The target is Elongin-B.

Target sequence: MDVFLMIRRHKTTIFTDAKESSTVFELKRIVEGILKRPPDEQRLYKDDQLLDDGKTLGECGFTSQTARPQAPATVGLAFRADDTFEALCIEPFSSPPELPDVMKPQDSGSSANEQAVQ

Starting nanobody, numbered sequentially along the chain: QVQLVESGGGLAQAGGSLRLSCAASGRTSSDLFMAWFRQPPGKEREFVAAGSLLYVYEYYADSVKGRFTISRDNAKNTVYLQMNSLKPEDTAVYYCAAMRIPYDYGSPGYDYWGQGTQVTVSS

This is the structural model for those sequences.
Amino acid sequence: MDVFLMIRRHKTTIFTDAKESSTVFELKRIVEGILKRPPDEQRLYKDDQLLDDGKTLGECGFTSQTARPQAPATVGLAFRADDTFEALCIEPFSSPPELPDVMKPQDSGSSANEQAVQ
Amino acid sequence: QVQLVESGGGLAQAGGSLRLSCAASGRTSSDLFMAWFRQPPGKEREFVAAGSLLYVYEYYADSVKGRFTISRDNAKNTVYLQMNSLKPEDTAVYYCAAMRIPYDYGSPGYDYWGQGTQVTVSS
Repeated sequence: MDVFLMIRRHKTTIFTDAKESSTVFELKRIVEGILKRPPDEQRLYKDDQLLDDGKTLGECGFTSQTARPQAPATVGLAFRADDTFEALCIEPFSSPPELPDVMKPQDSGSSANEQAVQ
Repeated sequence: QVQLVESGGGLAQAGGSLRLSCAASGRTSSDLFMAWFRQPPGKEREFVAAGSLLYVYEYYADSVKGRFTISRDNAKNTVYLQMNSLKPEDTAVYYCAAMRIPYDYGSPGYDYWGQGTQVTVSS
């Protein structure tokens, strides 16, 4: 079953999909491909709760009924600076963002576009 | 407050095309997530397409993928649904809906709905 997500940090938002059976670590690999930060520099959150790398997205509470393509669920993202992680901070949408330098996906009926907002 | 008004519905023949419009007014900030839903006669309302033109995000239900295209004209605060290769099964009342993207973890829900526009596809 697919889950549809908004991965958000500061003014950055990435839309992506994953399998409910995918792990948090695998989601960090998707973030790495887009934002170029390795998984050990990432923390992912649901509702301010830090997510364990080995748990599936379904075990974390992301299900195909709650993380739908018409209403993607939010995943918080924080990065490590040196030897400490920043606090989780998600800023509201504002003016149209600058486009990221990553490639944008083509339209698709079964996949979310991926995009970072700054 | 956001108000949504659909237009462009009507009668089409199978294989034909229609373009639906959803004009948004009121507090139409870039934080709106827009979608099209439809309710076929005697059936539950179903998802058709979602988009956010602030982010290049488009998703289509399997039943319309490859035939329908969502787009937006920011200067007119209008979202479009281009419906090609229409089938009788596409007959429904089509609704435009919007929600504010939650900044944190609230349950997503569409708070703003248009009144609907009828699309009828014959033989």

All structures and changes in binding described here are computed rather than measured.

## Candidate 1: V56G and P108G

Together, V56G in CDR2 and P108G in CDR3 are expected to weaken binding greatly. In the parent sequence, V56 only grazes target Q115, while P108 rests against target A71. The variant cannot be placed reliably on the target, so its contacts are unknown. Glycine frees the backbone, and both loops may become harder to order.

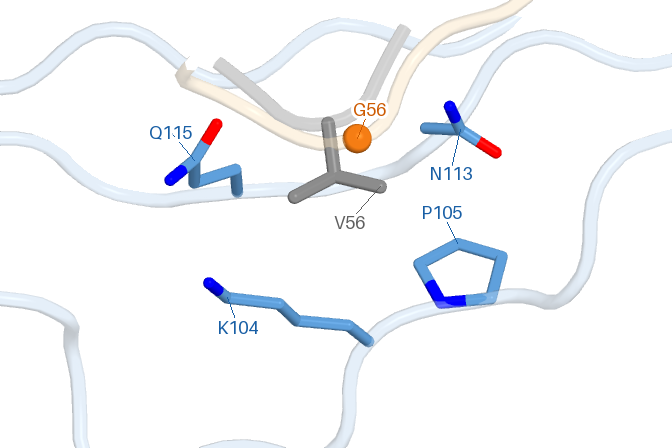
V56G overlaid on the parent pose near target N113 and Q115, with the old side chain gray, the new residue orange and target residues blue. The close-ups each come from a single predicted structure, whose polar contacts are dashed; some don't hold up in repeat predictions, and the text doesn't count them.

## Candidate 2: Y55N and Y59Q

Against the parent sequence, Y55N with Y59Q is at a predicted disadvantage in binding. Both sit in CDR2, where Y55 lies against target T13, F15 and F93, and Y59 against target F4 and P69. No dependable pose emerges, but small amides are probably poor substitutes for rings on this largely nonpolar surface.

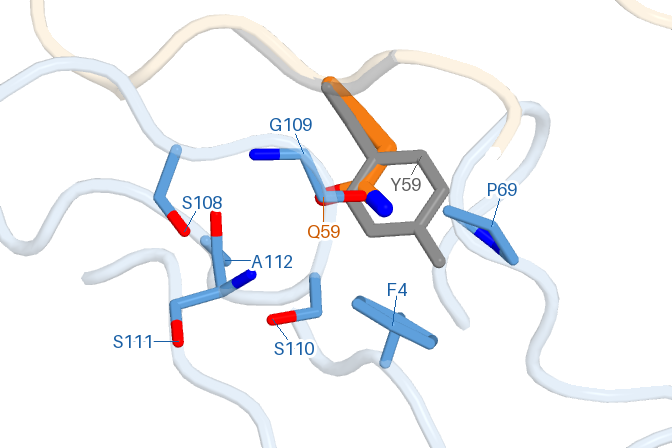
Y59Q overlaid on the parent pose beside target F4 and P69.

## Candidate 3: Y57V and Y105F

According to the prediction, Y57V and Y105F make the binder far worse at holding the target. Y57 in CDR2 contacts target F15 and hydrogen-bonds to the backbone of target P69. Y105 in CDR3 meets target D47, T74 and I90. The new pose is uncertain, but both mutations remove a hydroxyl, and valine also shortens the reach toward F15.

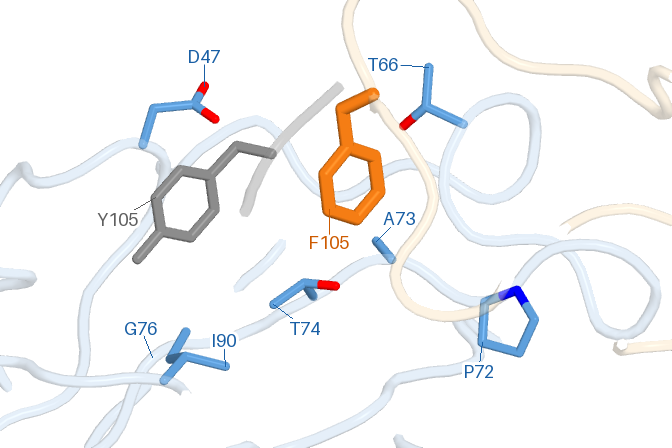
Y105F overlaid on the parent pose near target D47, T74 and I90.

## Candidate 4: Y55W and V56G

The CDR2 mutations Y55W and V56G are expected to leave binding about as it is. W55 covers target T13, F15 and F93 just as tyrosine does, while G56 loses a marginal contact with target Q115. The pose shifts, with binder Y105 reaching target L88 and binder P108 leaving target A71. Position 55 appears to accept a larger ring, but the parent sequence stays.

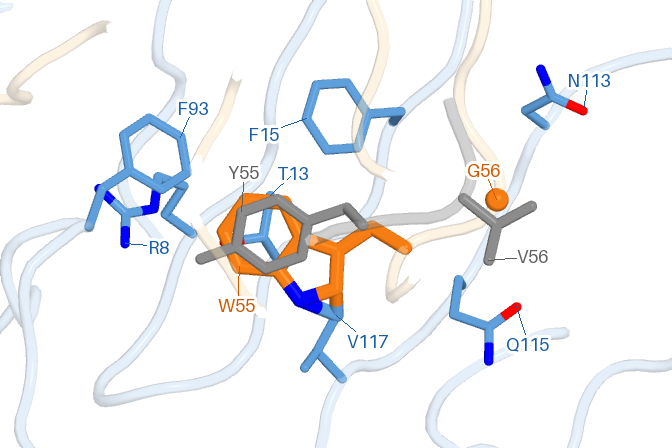
Y55W and V56G with target T13, F15, F93 and Q115.

## Candidate 5: Y57G and D104A

Between Y57G with D104A and the parent sequence, predicted binding favors the parent. Glycine removes the ring that meets target F15, and alanine replaces a CDR3 aspartate that only brushes target T74. The model settles on no clear pose. Y57 has more contact to lose, making it the likelier cause.

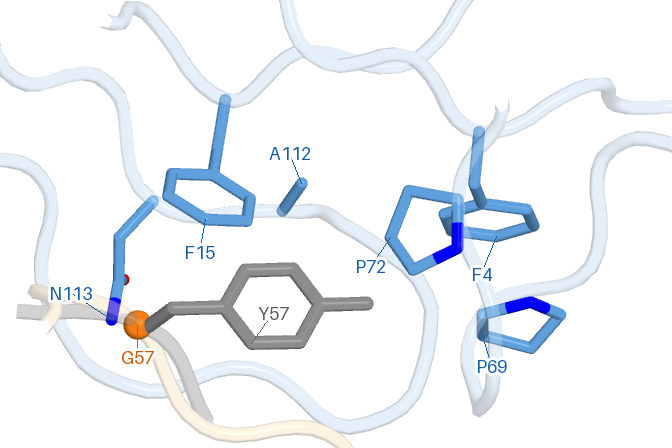
Y57G overlaid on the parent pose near target F15, P69 and P72.

## Candidate 6: V56G and Y105P

The model predicts that V56G and Y105P make the binder worse at holding the target, and it offers no reliable pose. Because V56G is tolerated in candidate 4, suspicion falls on Y105P. Proline removes the side chain spanning target D47, T74 and I90, restricts CDR3 and cannot donate a backbone hydrogen bond.

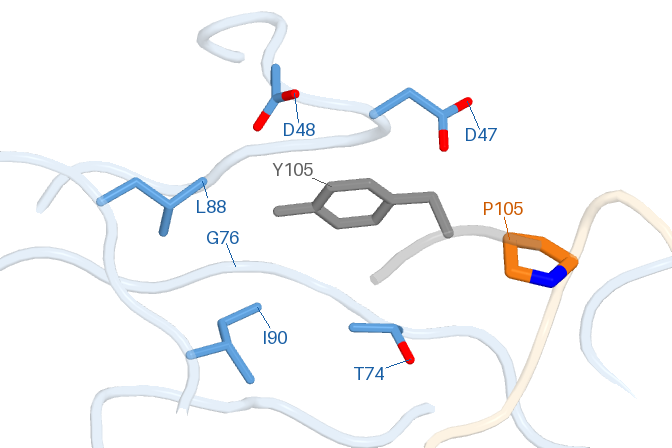
Y105P overlaid on the parent pose near target D47, T74 and I90.

## Candidate 7: A50Y and P108H

A50Y in CDR2, combined with P108H, is expected to weaken binding sharply. A50 sits at the edge of contact with target P69 and Q70, and P108 meets neighboring A71. The variant's placement is unresolved, but two bulkier side chains may crowd this target loop.

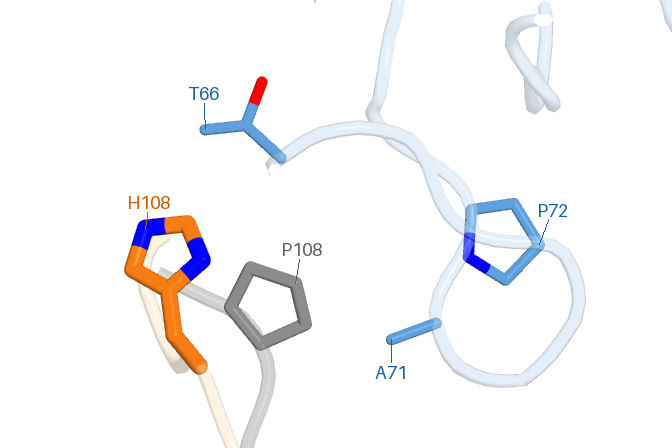
P108H overlaid on the parent pose beside target A71 and P72.

## Candidate 8: Y57W and Y110I

Comparing Y57W and Y110I with the parent sequence gives the parent a large advantage in predicted binding. Y57 hydrogen-bonds to the backbone of target P69, while Y110 in CDR3 leans on target Q70 and bonds to its backbone. No trustworthy pose results. Isoleucine has no side-chain donor and tryptophan's lies elsewhere, so both bonds may be lost.

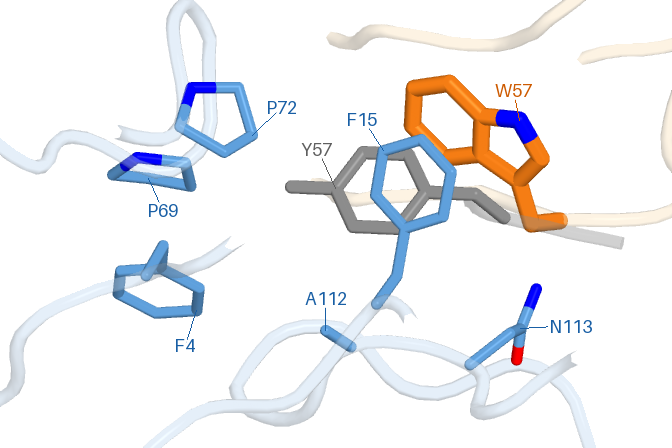
Y57W overlaid on the parent pose near target F15, P69 and P72.

## Candidate 9: F33W and D104L

By the prediction, F33W and D104L leave the binder worse at holding the target. F33 in CDR1 fits among target F15, Q70 and P72, whereas D104 is peripheral. The new contacts cannot be read reliably. Tryptophan may be too large for the space, though replacing an exposed charge with leucine could also contribute.

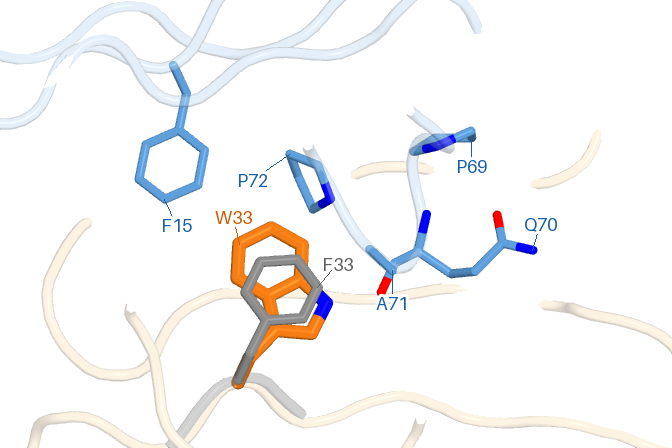
F33W overlaid on the parent pose among target F15, Q70 and P72.

## Candidate 10: L54Y and Y105N

L54Y in CDR2 and Y105N in CDR3 are expected to improve binding. Where Y105 simply rests against target D47, T74 and I90, N105 hydrogen-bonds to D47 through both side chain and backbone, and also to the backbone of T74. A compact amide seems well suited to this polar patch.

Y54 keeps leucine's contact with target P97 but loses target F93. Binder V56 gains target P105, and binder P108 leaves target A71. The new hydrogen bonds are a plausible source of the gain, although neither mutation is tested alone. Both enter the parent sequence.

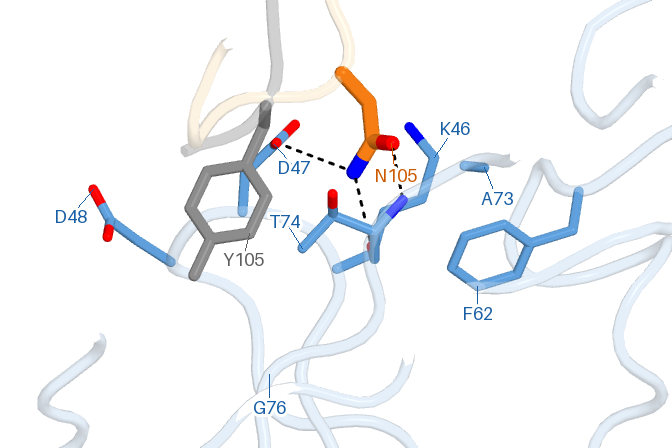
Y105N beside target D47, A73 and T74.

## Candidate 11: Y57F and D104A

Set against the new parent sequence, Y57F with D104A loses in predicted binding. D104 now makes only slight contact with target D47, and the variant has no well-defined pose. Phenylalanine keeps the ring of Y57 but lacks the hydroxyl that presumably bonds to the target P69 backbone. That would fit every substitution tried at 57, though D104A may share responsibility.

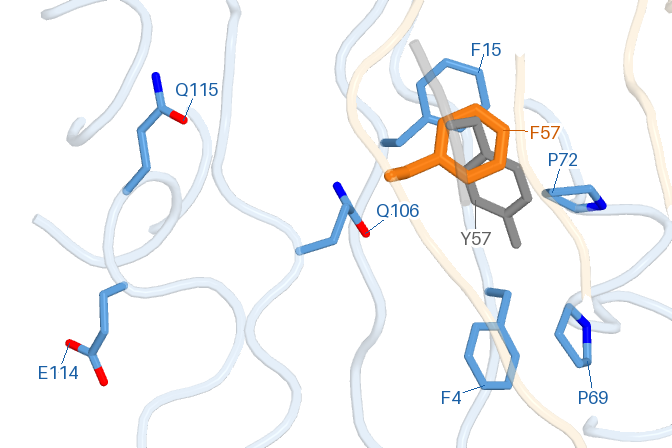
Y57F near target F15, P69 and P72.

## Candidate 12: A50V and I101L

According to the prediction, A50V and I101L make the binder better at holding the target. V50 turns alanine's glancing contact with target Q70 into a firm one, perhaps filling a gap too small for tyrosine. In CDR3, I101 contacts target M6 and F93, but L101 only skims F93.

As the pose shifts, binder Y55 picks up target T13. Binder F33 loses target Q70, V56 loses target P105, and N105 loses a hydrogen bond to target D47. These mixed changes do not clearly explain the gain. Both mutations are carried forward.

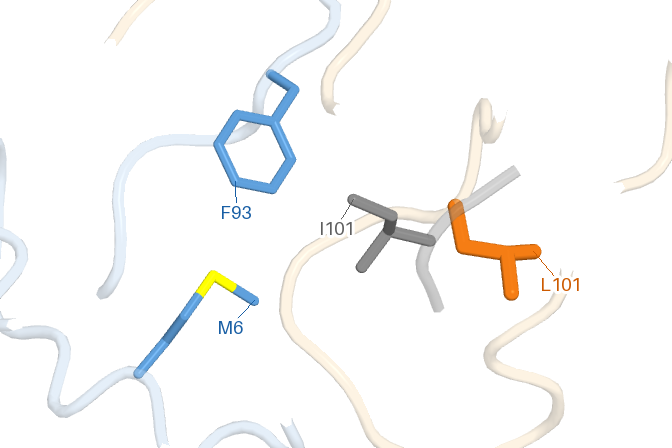
I101L beside target M6 and F93.

## Candidate 13: E58N and P102D

E58N in CDR2 and P102D in CDR3 are expected to weaken binding considerably. E58 has no lasting target contact, P102 only brushes target F93, and the variant's pose is unclear, so contacts explain little. Aspartate may loosen the loop or bring an unwelcome charge near a nonpolar surface.

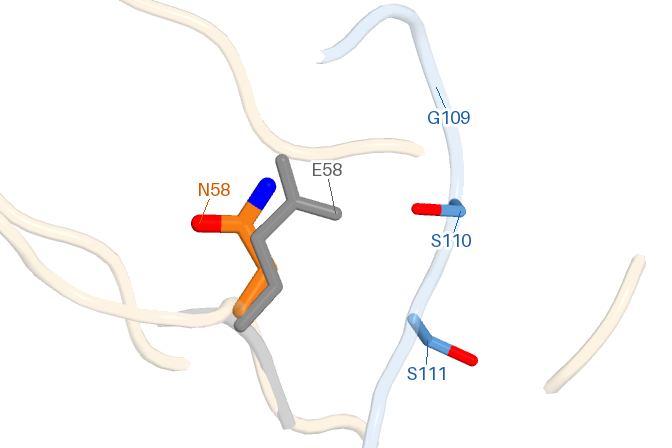
E58N overlaid on the parent pose near target G109, S110 and S111.

## Candidate 14: L32F and M99F

For L32F with M99F versus the parent sequence, predicted binding strongly favors the parent. Position 32 in CDR1 makes no stable target contact with either side chain. F99 in CDR3 meets target A71, as methionine does, but the pose moves. The contacts do not account for the loss, though a rigid ring may fit poorly at either site.

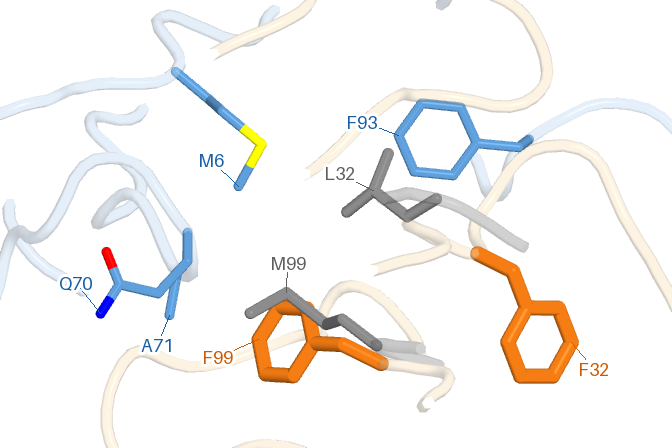
M99F and L32F with target M6, Q70, A71 and F93.

## Candidate 15: L32R and Y55L

L32R and Y55L are predicted to make the binder worse at holding the target. In a shifted pose, R32 gains contact with target F93 and a hydrogen bond to its backbone. L55 retains target F15 and F93 but gives up T13 and V117, which tyrosine reaches in this parent. The lost coverage may outweigh the new bond, consistent with a preference for a broad ring at 55.

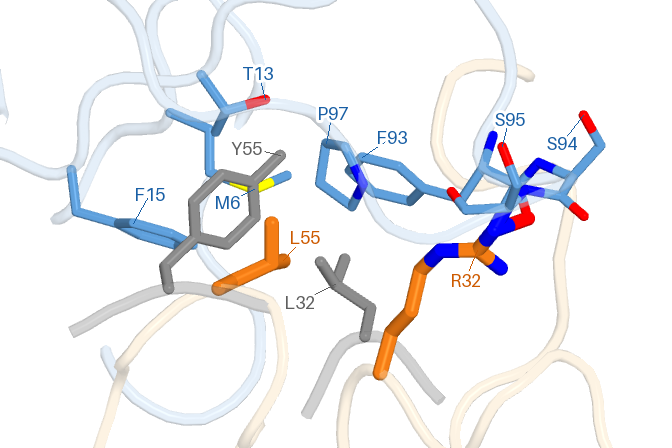
Y55L and L32R with target T13, F15 and F93.

## Candidate 16: Y54F and Y110L

Y54F and Y110L are expected to weaken binding severely, and no reliable pose is found. Y54 now lies against target P96, a contact phenylalanine could plausibly keep. Leucine at 110 lacks both the ring and the hydroxyl that tyrosine offers target Q70. Y110L is thus the stronger suspect, echoing Y110I.

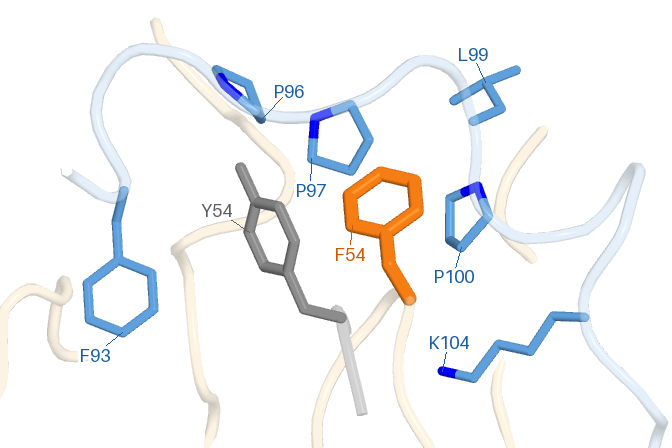
Y54F overlaid on the parent pose near target P96 and P97.

## Candidate 17: F33Y and Y54T

When F33Y with Y54T faces the parent sequence, the predicted binding advantage goes heavily to the parent. F33 contacts target F15 and P72, where an added hydroxyl may find neither room nor a partner. Threonine offers target P96 much less surface than tyrosine does. With the pose unresolved, either explanation remains possible.

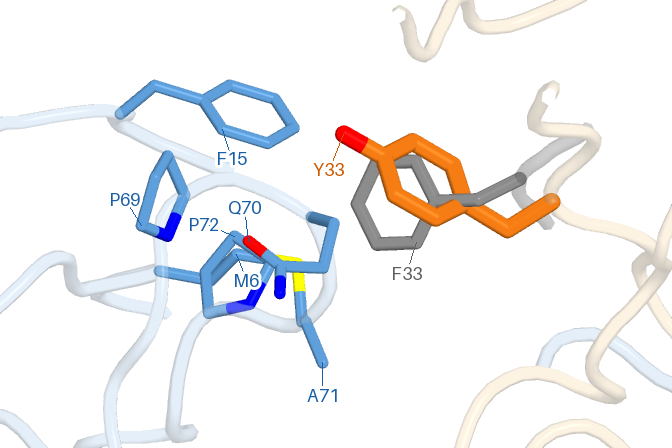
F33Y overlaid on the parent pose near target F15 and P72.

## Candidate 18: G26D and M99L

According to the prediction, G26D and M99L make the binder better at holding the target. Position 26 in CDR1 has no persistent target contact before or after, and L99 keeps methionine's contact with target A71. The pose adjusts so that binder Y57 reaches target P72, while binder Y103 meets target M6 and hydrogen-bonds to the P72 backbone. Compact leucine may let CDR3 settle closer, but an indirect effect of D26 cannot be excluded. Both mutations are kept.

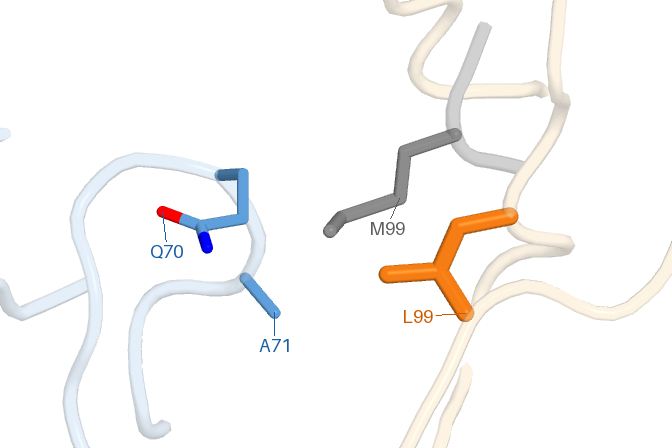
M99L beside target Q70 and A71.

## What the predictions favor

Candidate 18 is the best design overall, carrying G26D, A50V, L54Y, M99L, I101L and Y105N. Its predicted binding is far better than that of the starting nanobody, with moderate confidence in the modelled interface.

Final sequence: QVQLVESGGGLAQAGGSLRLSCAASDRTSSDLFMAWFRQPPGKEREFVAVGSLYYVYEYYADSVKGRFTISRDNAKNTVYLQMNSLKPEDTAVYYCAALRLPYDNGSPGYDYWGQGTQVTVSS

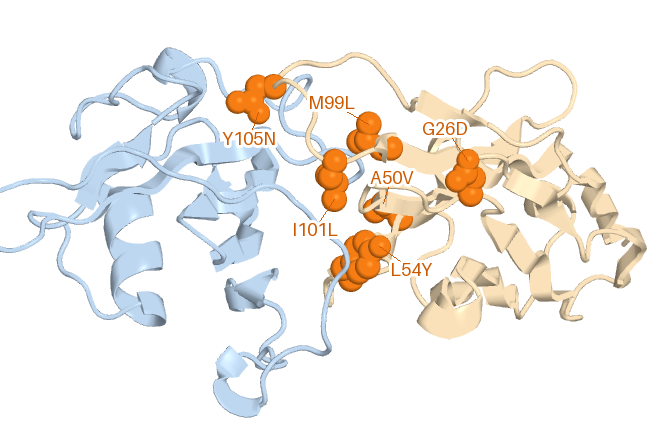
The final complex, with the target pale blue, the binder pale orange and side chains that differ from the start as orange spheres.

The predictions favor aromatic coverage of the target's nonpolar surface around F4, M6, F15, P72 and F93. Binder F33, Y55, Y57, Y59 and Y103 provide it, with tryptophan apparently acceptable at 55, and Y54 extends the interface to target P96.

Along the target loop from P69 to P72, they favor tyrosines that hydrogen-bond to the backbone, at binder positions 57, 103 and 110. Modest aliphatic side chains suit the neighboring spaces, with binder V50 against target Q70 and binder L99 against target A71. Near target D47 and T74, the preferred residue is a small hydrogen-bonding one, binder N105.

The predictions discourage replacing binder Y57 or Y110, shrinking 55 or 59, enlarging F33, placing rings at 50 or 99, and removing the prolines at 102 and 108. Because every candidate pairs two mutations, each of these single-position preferences remains an inference.